Nanobody substitutions against [ribosomal protein bS18]-alanine N-acetyltransferase, mutant by mutant

The target is [ribosomal protein bS18]-alanine N-acetyltransferase from Acidobacteriota.

Target sequence: MRPSDLDEVLAIEEASFSVPWSRESFLFELQANPYARNFVMRRGGSVVAFACVWVVDDELKINNIAVGAAVRRKGHGSALLRWILDYGRSVQCTEATLEVRPSNRSARALYAAFGFEVVGRRKGYYRDTHEDAILMAVDL

Starting nanobody, the first reference: EVQLVESGGGLVQAGGSLGLSCSASGLTFSSYSMGWYRQAPGKQREFVARIRIFGSTNYADTVKGRFTISRDNAKNTVYLQMNSLKPEDTAVYYCSSSNFNLNRYWGQGTLVTVSS

Predicted structure:
């Protein structure tokens, strides 16, 4: 991911989440966060999905992942997640972790299919709905 | 203040067994994934074993079938049973705890020396 991708990334982000990351948040991850690794998936020159992850010690933390609405349910989410987990293995990560809304059933199903298991819960984590965050992890 | 204290290290002959333990304080132990890492002289610290809050376990390929991680939440303690030890297992063994996102804690380490 480069700063020049951000118009397309923000379009996907804003269509995907009720509390989207700002442009400034993406710029911080691209330019100022030494732990950040940020990826785009392209089809025909267009950004169709993206991910923002951290690599800290041996942990791959998936902070944001989204697929464009026009290409959802065509395997792009699975392909991106598989690629990210393989990336984590290539940089010596031994586990991957993420947070997900309980209400996001499709994301939870995707993560479970990749072997993610529930490892905790943070009460009231999401400020817009007061939903808890479900913490999930998988061994790499 | 979180503290992890390893014990049980020592000198053992190849083919022998040794049990390590790690006592945790200053955290809600049952809410943490626990693990063991090791570092041999001149090498990077490497993953050995992990046990998650519901009991699932994972092992490095180099120790599978020889090492067993377990936990006792009532005693705030994680264990590493090491069997069929090899000289290559000689390292400082570190206890680690994680609740994801913010907090990875490390013990001071305990030395295991496996003589031929």
């Amino acid at each position: 991911m480069r700063p020049s991708d951000l118009d397309e990334v923000l379009a996907i982000e804003e269509a995907s989440f009720s509390v989207p990351w700002s442009r400034e948040s993406f710029l911080f991850e691209l330019q100022a966060n030494p732990y950040a690794r940020n990826f785009v998936m392209r089809r025909g020159g267009s950004v169709v999905a993206f991910a923002c992850v951290w690599v800290v010690d041996d942990e791959l933390k998936i902070n944001n992942i989204a697929v464009g609405a026009a290409v959802r349910r065509k395997g792009h989410g699975s392909a991106l997640l598989r690629w990210i987990l393989d990336y984590g293995r290539s940089v010596q990560c031994t586990e991957a972790t993420l947070e997900v809304r309980p209400s996001n059933r499709s994301a939870r199903a995707l993560y479970a299919a990749f072997g993610f298991e529930v490892v905790g819960r943070r009460k009231g984590y999401y400020r817009d709905t007061h939903e808890d965050a479900i913490l999930m992890a998988v061994d790499l | 203040e979180v503290q992890l204290v390893e014990s049980g290290g020592g000198l053992v002959q190849a083919g022998g067994s040794l049990g390590l333990s790690c006592s945790a304080s200053g955290l809600t132990f049952s809410s943490y994934s626990m693990g063991w890492y090791r570092q041999a002289p001149g090498k990077q610290r490497e993953f050995v074993a992990r046990i998650r809050i519901f009991g699932s376990t994972n092992y490095a390929d180099t120790v599978k079938g020889r090492f067993t991680i377990s936990r006792d939440n009532a005693k705030n303690t994680v264990y590493l049973q090491m069997n069929s030890l090899k000289p290559e297992d000689t390292a400082v063994y570190y206890c680690s705890s994680s609740n994801f996102n913010l907090n990875r804690y490390w013990g001071q380490g305990t030395l295991v020396t496996v003589s031929s």

The structures and binding effects below are plausible, but all are computed predictions, not measurements. Residues are numbered sequentially along each chain.

1. The first mutant carried R52N in CDR2 and F100S in CDR3. Its predicted affinity was far lower, so the starting design stayed the reference. There, binder R52 formed salt bridges with target E95 and D139, while F100 packed on T97 and V119 and its backbone hydrogen-bonded to R122. The mutant's placement was too uncertain to read new contacts from. Asparagine has no charge to offer the two acids and serine has little surface for packing, which may explain the drop, though the two changes cannot be separated.

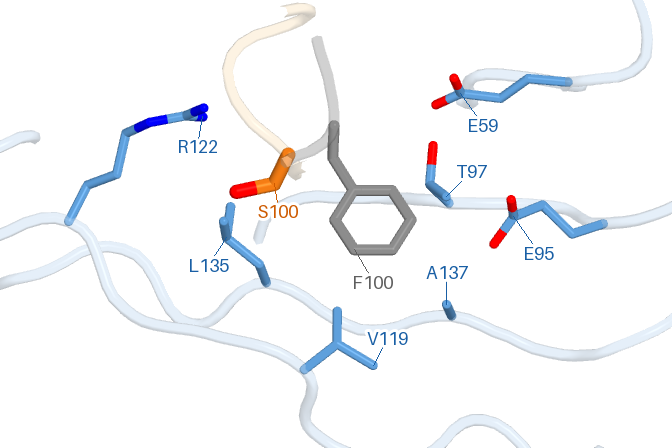
Close-up of F100S laid onto the earlier design's pose, with the old side chain gray, the new one orange and target residues E59, E95, T97, V119, R122, L135 and A137 blue. In every panel, a dashed line is a polar contact in that particular model; the text counts only contacts that most of the models share.

2. The next mutant combined R52K in CDR2 with N99E in CDR3. It came out far behind in the prediction, and the reference did not change. R52 was again the residue bridging E95 and D139; N99 made only slight contact with L135. Lysine keeps the positive charge, so charge alone does not account for the result. No reliable pose was predicted, and the contacts do not show which substitution did the damage.

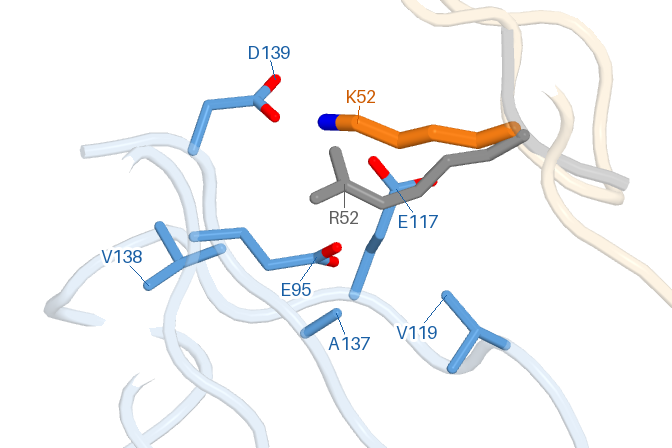
Close-up of R52K laid onto the earlier design's pose, with target residues E95, E117, V119, A137, V138 and D139.

3. N58K in CDR2 and F100K in CDR3 were then made together. Predicted affinity was essentially unchanged, and the starting design was kept. The binder nevertheless sat differently on the target. N58 had packed on D139, but K58 held no steady contact. K100 gave up the F100 packing on T97 and V119 and moved to D57 and D58, packing on both and hydrogen-bonding to D57 through both its backbone and its side chain. Lysine's attraction to acidic residues probably helped offset the lost aromatic packing.

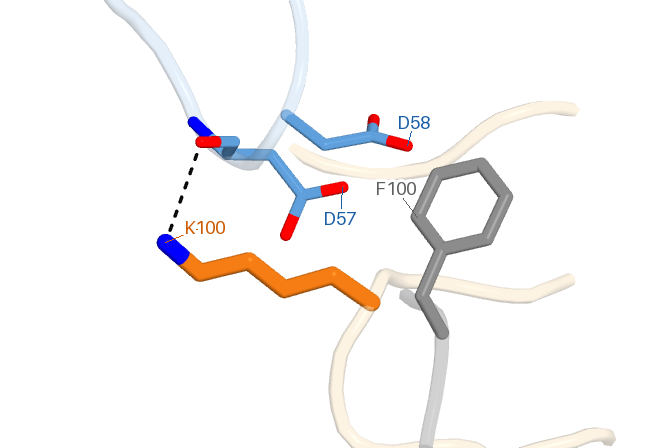
Close-up of F100K, with the old binder laid onto the new pose and target residues D57 and D58.

4. Two CDR2 substitutions, R50K and S56D, made up this mutant. The modelled interface deteriorated badly, leaving the reference as it was. R50 had been central: it formed salt bridges with D58, E95 and D139, and its side chain hydrogen-bonded to T94. S56 had hydrogen-bonded to E117. With no trustworthy pose for the mutant, the new contacts are unknown. An aspartate facing E117 would probably be repelled, but the share owed to R50K remains open.

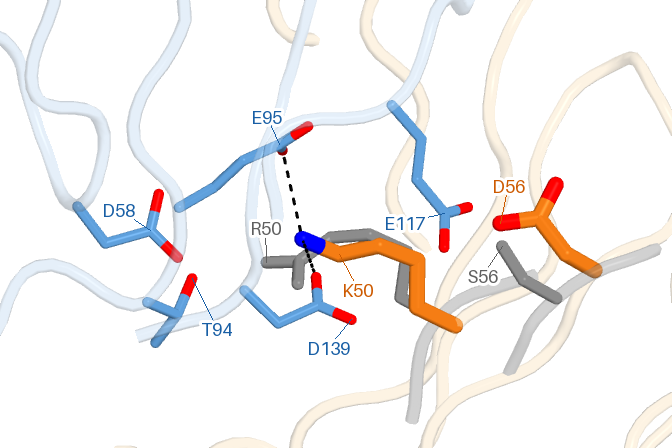
Close-up of R50K and S56D, with target residues D58, T94, E95, E117 and D139.

5. N58S in CDR2 was paired with F100M in CDR3. This mutant came out ahead in the prediction and became the new reference. S58 replaced N58's packing on D139 with a hydrogen bond to the same residue. M100 packed on E99, R122 and L135, and its backbone hydrogen-bonded to K61. Nearby, R52 and F54 gained packing on V119 and F54 also reached G120, while S56 lost its bond to E117. Methionine's long, nonpolar side chain probably suits the packing here, but the gain belongs to the pair.

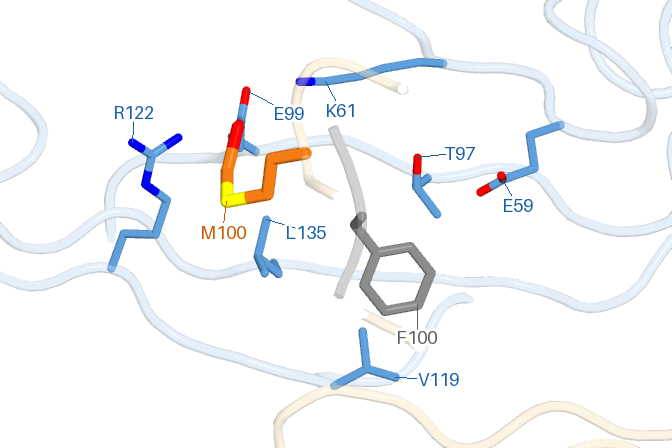
Close-up of F100M, with target residues E59, K61, T97, E99, V119, R122 and L135.

6. R52D and S56Y, both in CDR2, were tried on the new reference. Predicted affinity fell a long way, and the substitutions were not carried forward. R52 was now packing on V119 and A137 as well as bridging E95 and D139, whereas S56 only grazed V119. The model could not place the mutant with confidence. Reversing the charge at 52 would set an acid against two acids, a likely source of repulsion, although the bulky Y56 may also have contributed.

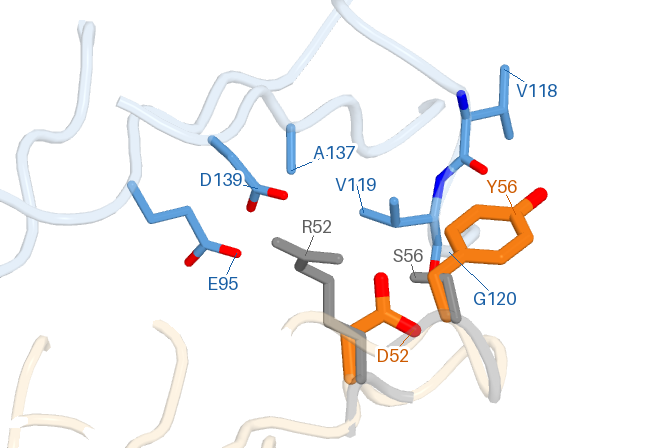
Close-up of R52D and S56Y laid onto the earlier design's pose, with target residues E95, V118, V119, G120, A137 and D139.

7. Within CDR3, N99D was combined with M100F. The modelled interface improved, and this mutant became the reference. Position 99 had no steady target contact before or after. F100 kept the backbone hydrogen bond to K61 and the packing on R122 and L135, losing only M100's packing on E99. The contact list therefore does not explain the gain; a modest effect of D99's negative charge near basic R122 is possible.

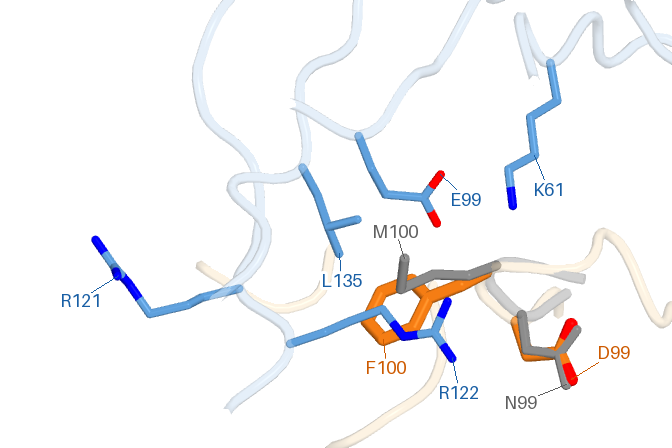
Close-up of N99D and M100F, with target residues K61, E99, R121, R122 and L135.

8. L102Y and R104Y changed two more CDR3 positions. Predicted affinity was far lower, so the reference held. L102 had packed on V56, E59 and K61, and R104 had formed salt bridges with D57, D58 and E59. The mutant's pose was not dependable. Tyrosine at 104 cannot supply the positive charge that those three acids had been facing, which probably mattered, but the effect of L102Y was not isolated.

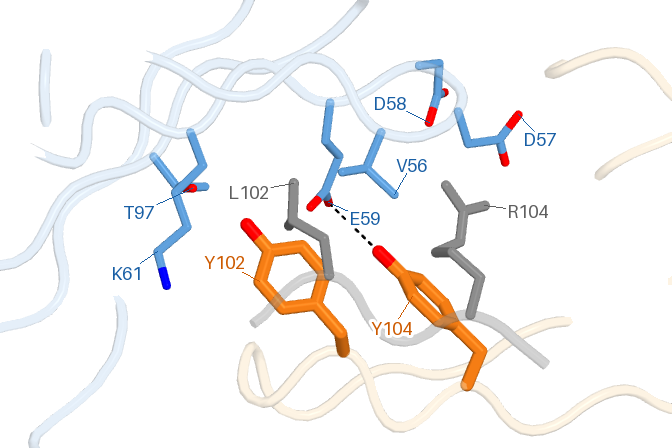
Close-up of L102Y and R104Y, with target residues V56, D57, D58, E59, K61 and T97.

9. I53V and S58G were both CDR2 substitutions. This mutant came out behind in the prediction and was set aside. V53 touched V119 as lightly as I53 had, but G58 lost the hydrogen bond to D139. Elsewhere, R52 gained a salt bridge with E117 and S56 a hydrogen bond to it, while the S98 bond to E59, the N101 bond to K61 and F100's packing on L135 disappeared. Glycine has no side chain with which to replace serine's polar contact, a plausible part of the loss.

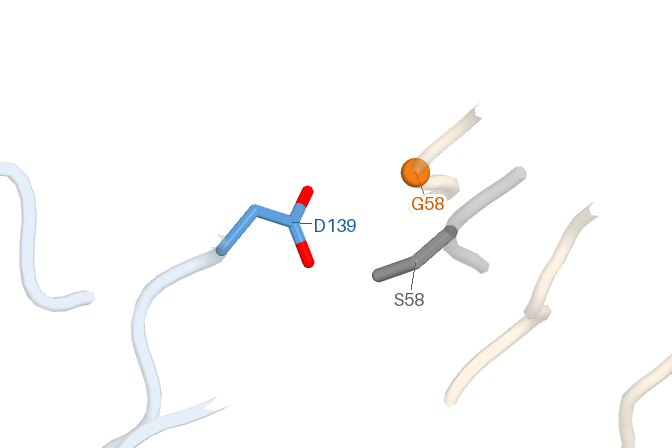
Close-up of S58G, with target residue D139.

10. This mutant joined F54K in CDR2 to R104K in CDR3. Its predicted affinity was lower, and the reference stayed in place. F54 had packed on V118, V119, G120 and R121, with a backbone-to-backbone hydrogen bond to V119. K54 kept only the packing on V119 and G120. K104 retained salt bridges with D58 and E59 but merely packed on D57. A charged lysine is probably a poorer fit than phenylalanine for the largely nonpolar surface at 54.

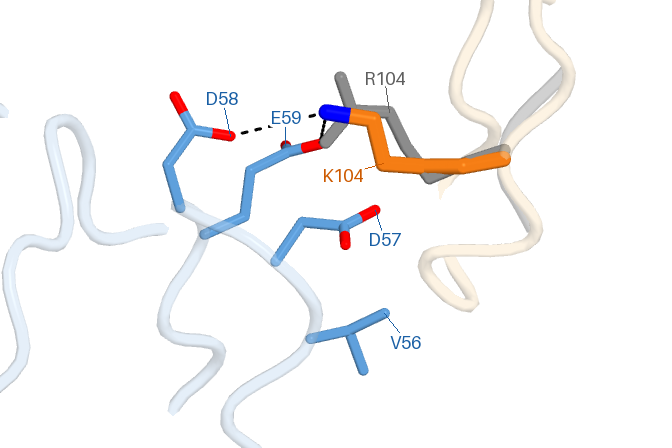
Close-up of R104K, with target residues V56, D57, D58 and E59.

11. R50F and I53L were introduced together in CDR2. The mutant fell far behind in the prediction and was not kept. R50 had bridged D58 and E95 and hydrogen-bonded to T94; I53 had barely met V119. No secure pose emerged. Phenylalanine cannot form salt bridges with the acids around position 50, which likely weakened the interface, while I53L could not be judged separately.

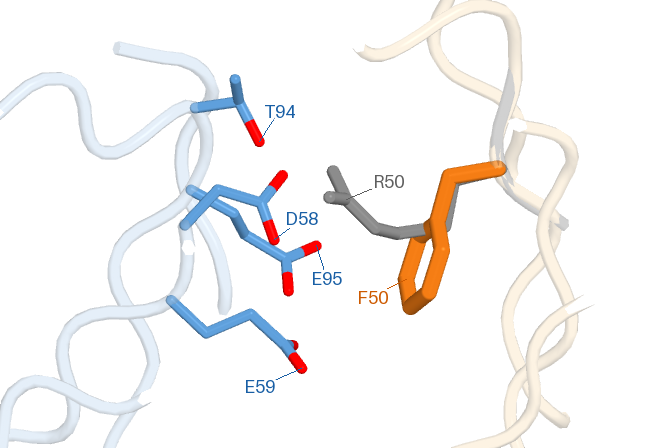
Close-up of R50F laid onto the earlier design's pose, with target residues D58, E59, T94 and E95.

12. S31D in CDR1 was coupled with I53L in CDR2. Predicted affinity was higher, and this mutant became the reference. S31 had made no steady contact, but D31 formed a salt bridge with R122 and a backbone hydrogen bond to it. L53 packed on G120 and made a backbone-to-backbone hydrogen bond with V119. D99's backbone now bonded to R122, and F100 packed on T97 and V119; L102 lost its packing on V56, E59 and K61. The opposite charges of D31 and R122 offer a likely reason, though the gain is shared with I53L.

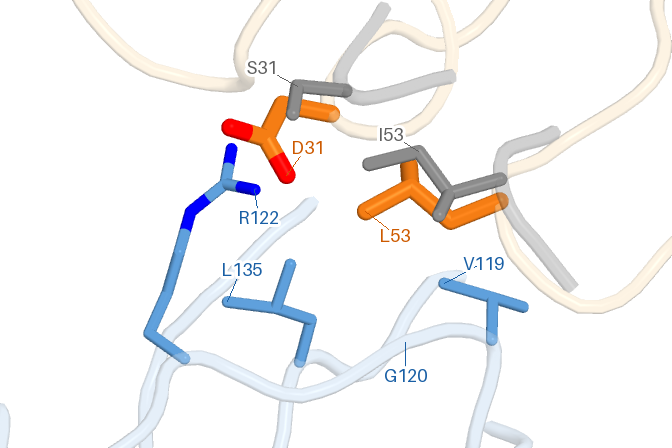
Close-up of S31D and I53L, with target residues V119, G120, R122 and L135.

13. F54L in CDR2 and S98T in CDR3 came next. The modelled interface was worse, so the reference was retained. L54 kept the backbone bond to V119 and packing on V119 and G120, but not on V118 or R121. T98 lost S98's hydrogen bond to E59. D31 also lost both links to R122, and R50 its salt bridge with D139. Leucine's smaller, nonaromatic side chain probably covers less surface than phenylalanine, although S98T may have contributed.

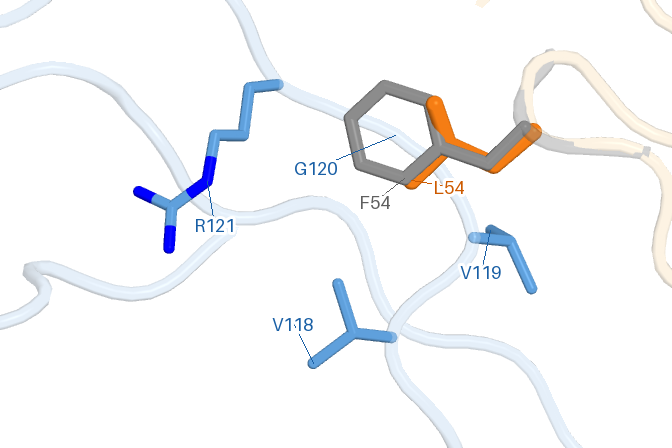
Close-up of F54L, with target residues V118, V119, G120 and R121.

14. S58N in CDR2 accompanied F100I in CDR3. Predicted affinity dropped sharply, and the reference was unchanged. The binder shifted on the target. N58 packed on D139 instead of hydrogen-bonding to it, and I100 only brushed L135, without F100's packing on T97 and V119 or its backbone bond to K61. D31 lost its contacts with R122, despite a new salt bridge between R104 and E95. Isoleucine's smaller, nonaromatic side chain may fill this site poorly, but N58 could also have played a part.

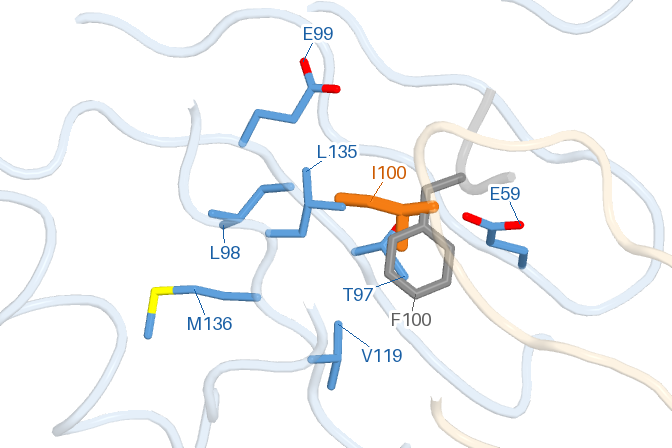
Close-up of F100I, with target residues E59, T97, L98, E99, V119, L135 and M136.

15. The last mutant placed two arginines in CDR3, D99R and F100R. It was predicted to bind far less well, and the reference stood. R100 gained a salt bridge with E99, hydrogen bonds to I62 and N63, and packing on L98, E99 and L135, but F100's packing on T97 and V119 was gone. R99 lay close to R122, and D31 lost its contacts with that residue. Repulsion between R99 and R122 probably outweighed some of the new contacts.

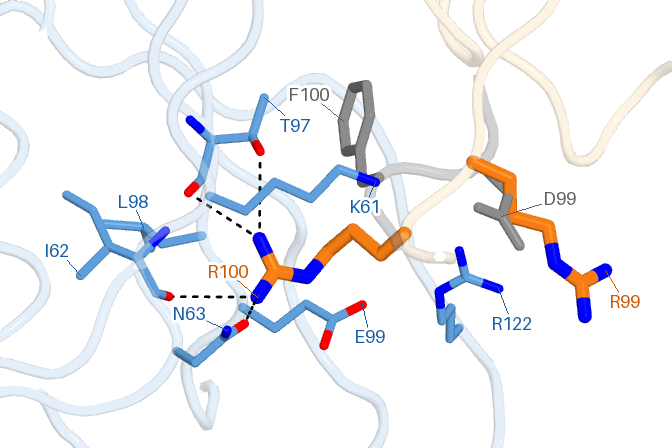
Close-up of D99R and F100R, with target residues K61, I62, N63, T97, L98, E99 and R122.

The overall best was the twelfth mutant, with S31D, I53L, N58S and N99D relative to the start. Its predicted affinity was far higher than the starting design's.

Final sequence: EVQLVESGGGLVQAGGSLGLSCSASGLTFSDYSMGWYRQAPGKQREFVARIRLFGSTSYADTVKGRFTISRDNAKNTVYLQMNSLKPEDTAVYYCSSSDFNLNRYWGQGTLVTVSS

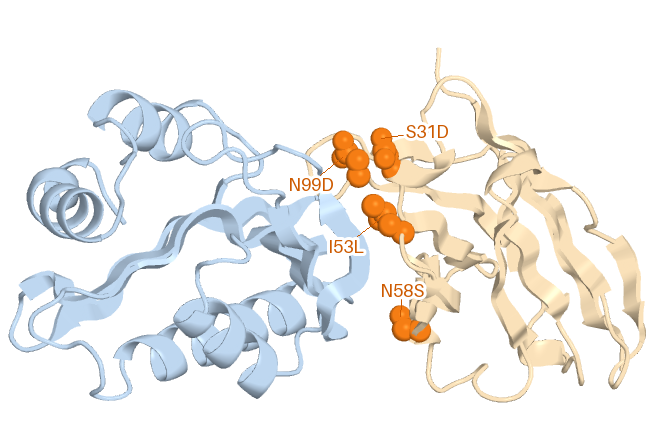
The whole final complex, with the target pale blue, the binder pale orange and the side chains that differ from the start shown as orange spheres.

What this target wants from a binder, according to the predictions, is positive charge facing its acidic patch. Arginines at 50 and 52 meet D58, E95 and D139, and every replacement tried there fared far worse, even lysine, though always alongside another change. R104 serves D57 and D58; lysine there kept some salt bridges, but neither mutant altered at 104 improved.

The second need is nonpolar packing. F54 covers V118, V119 and G120, and both lysine and leucine accompanied losses. F100 suits T97, V119 and L135; methionine was also tolerated, whereas serine, isoleucine and arginine appeared in much weaker mutants. Lysine matched the starting design only in a different pose.

Near R122, the predictions favor acids at 31 and 99 and argue against arginine at 99. A small polar serine at 58 can hydrogen-bond to D139, while glycine forfeits that bond. Leucine at 53 did well beside D31 but did not rescue the loss of R50. Because every mutant carried two substitutions, these remain preferences, not isolated effects.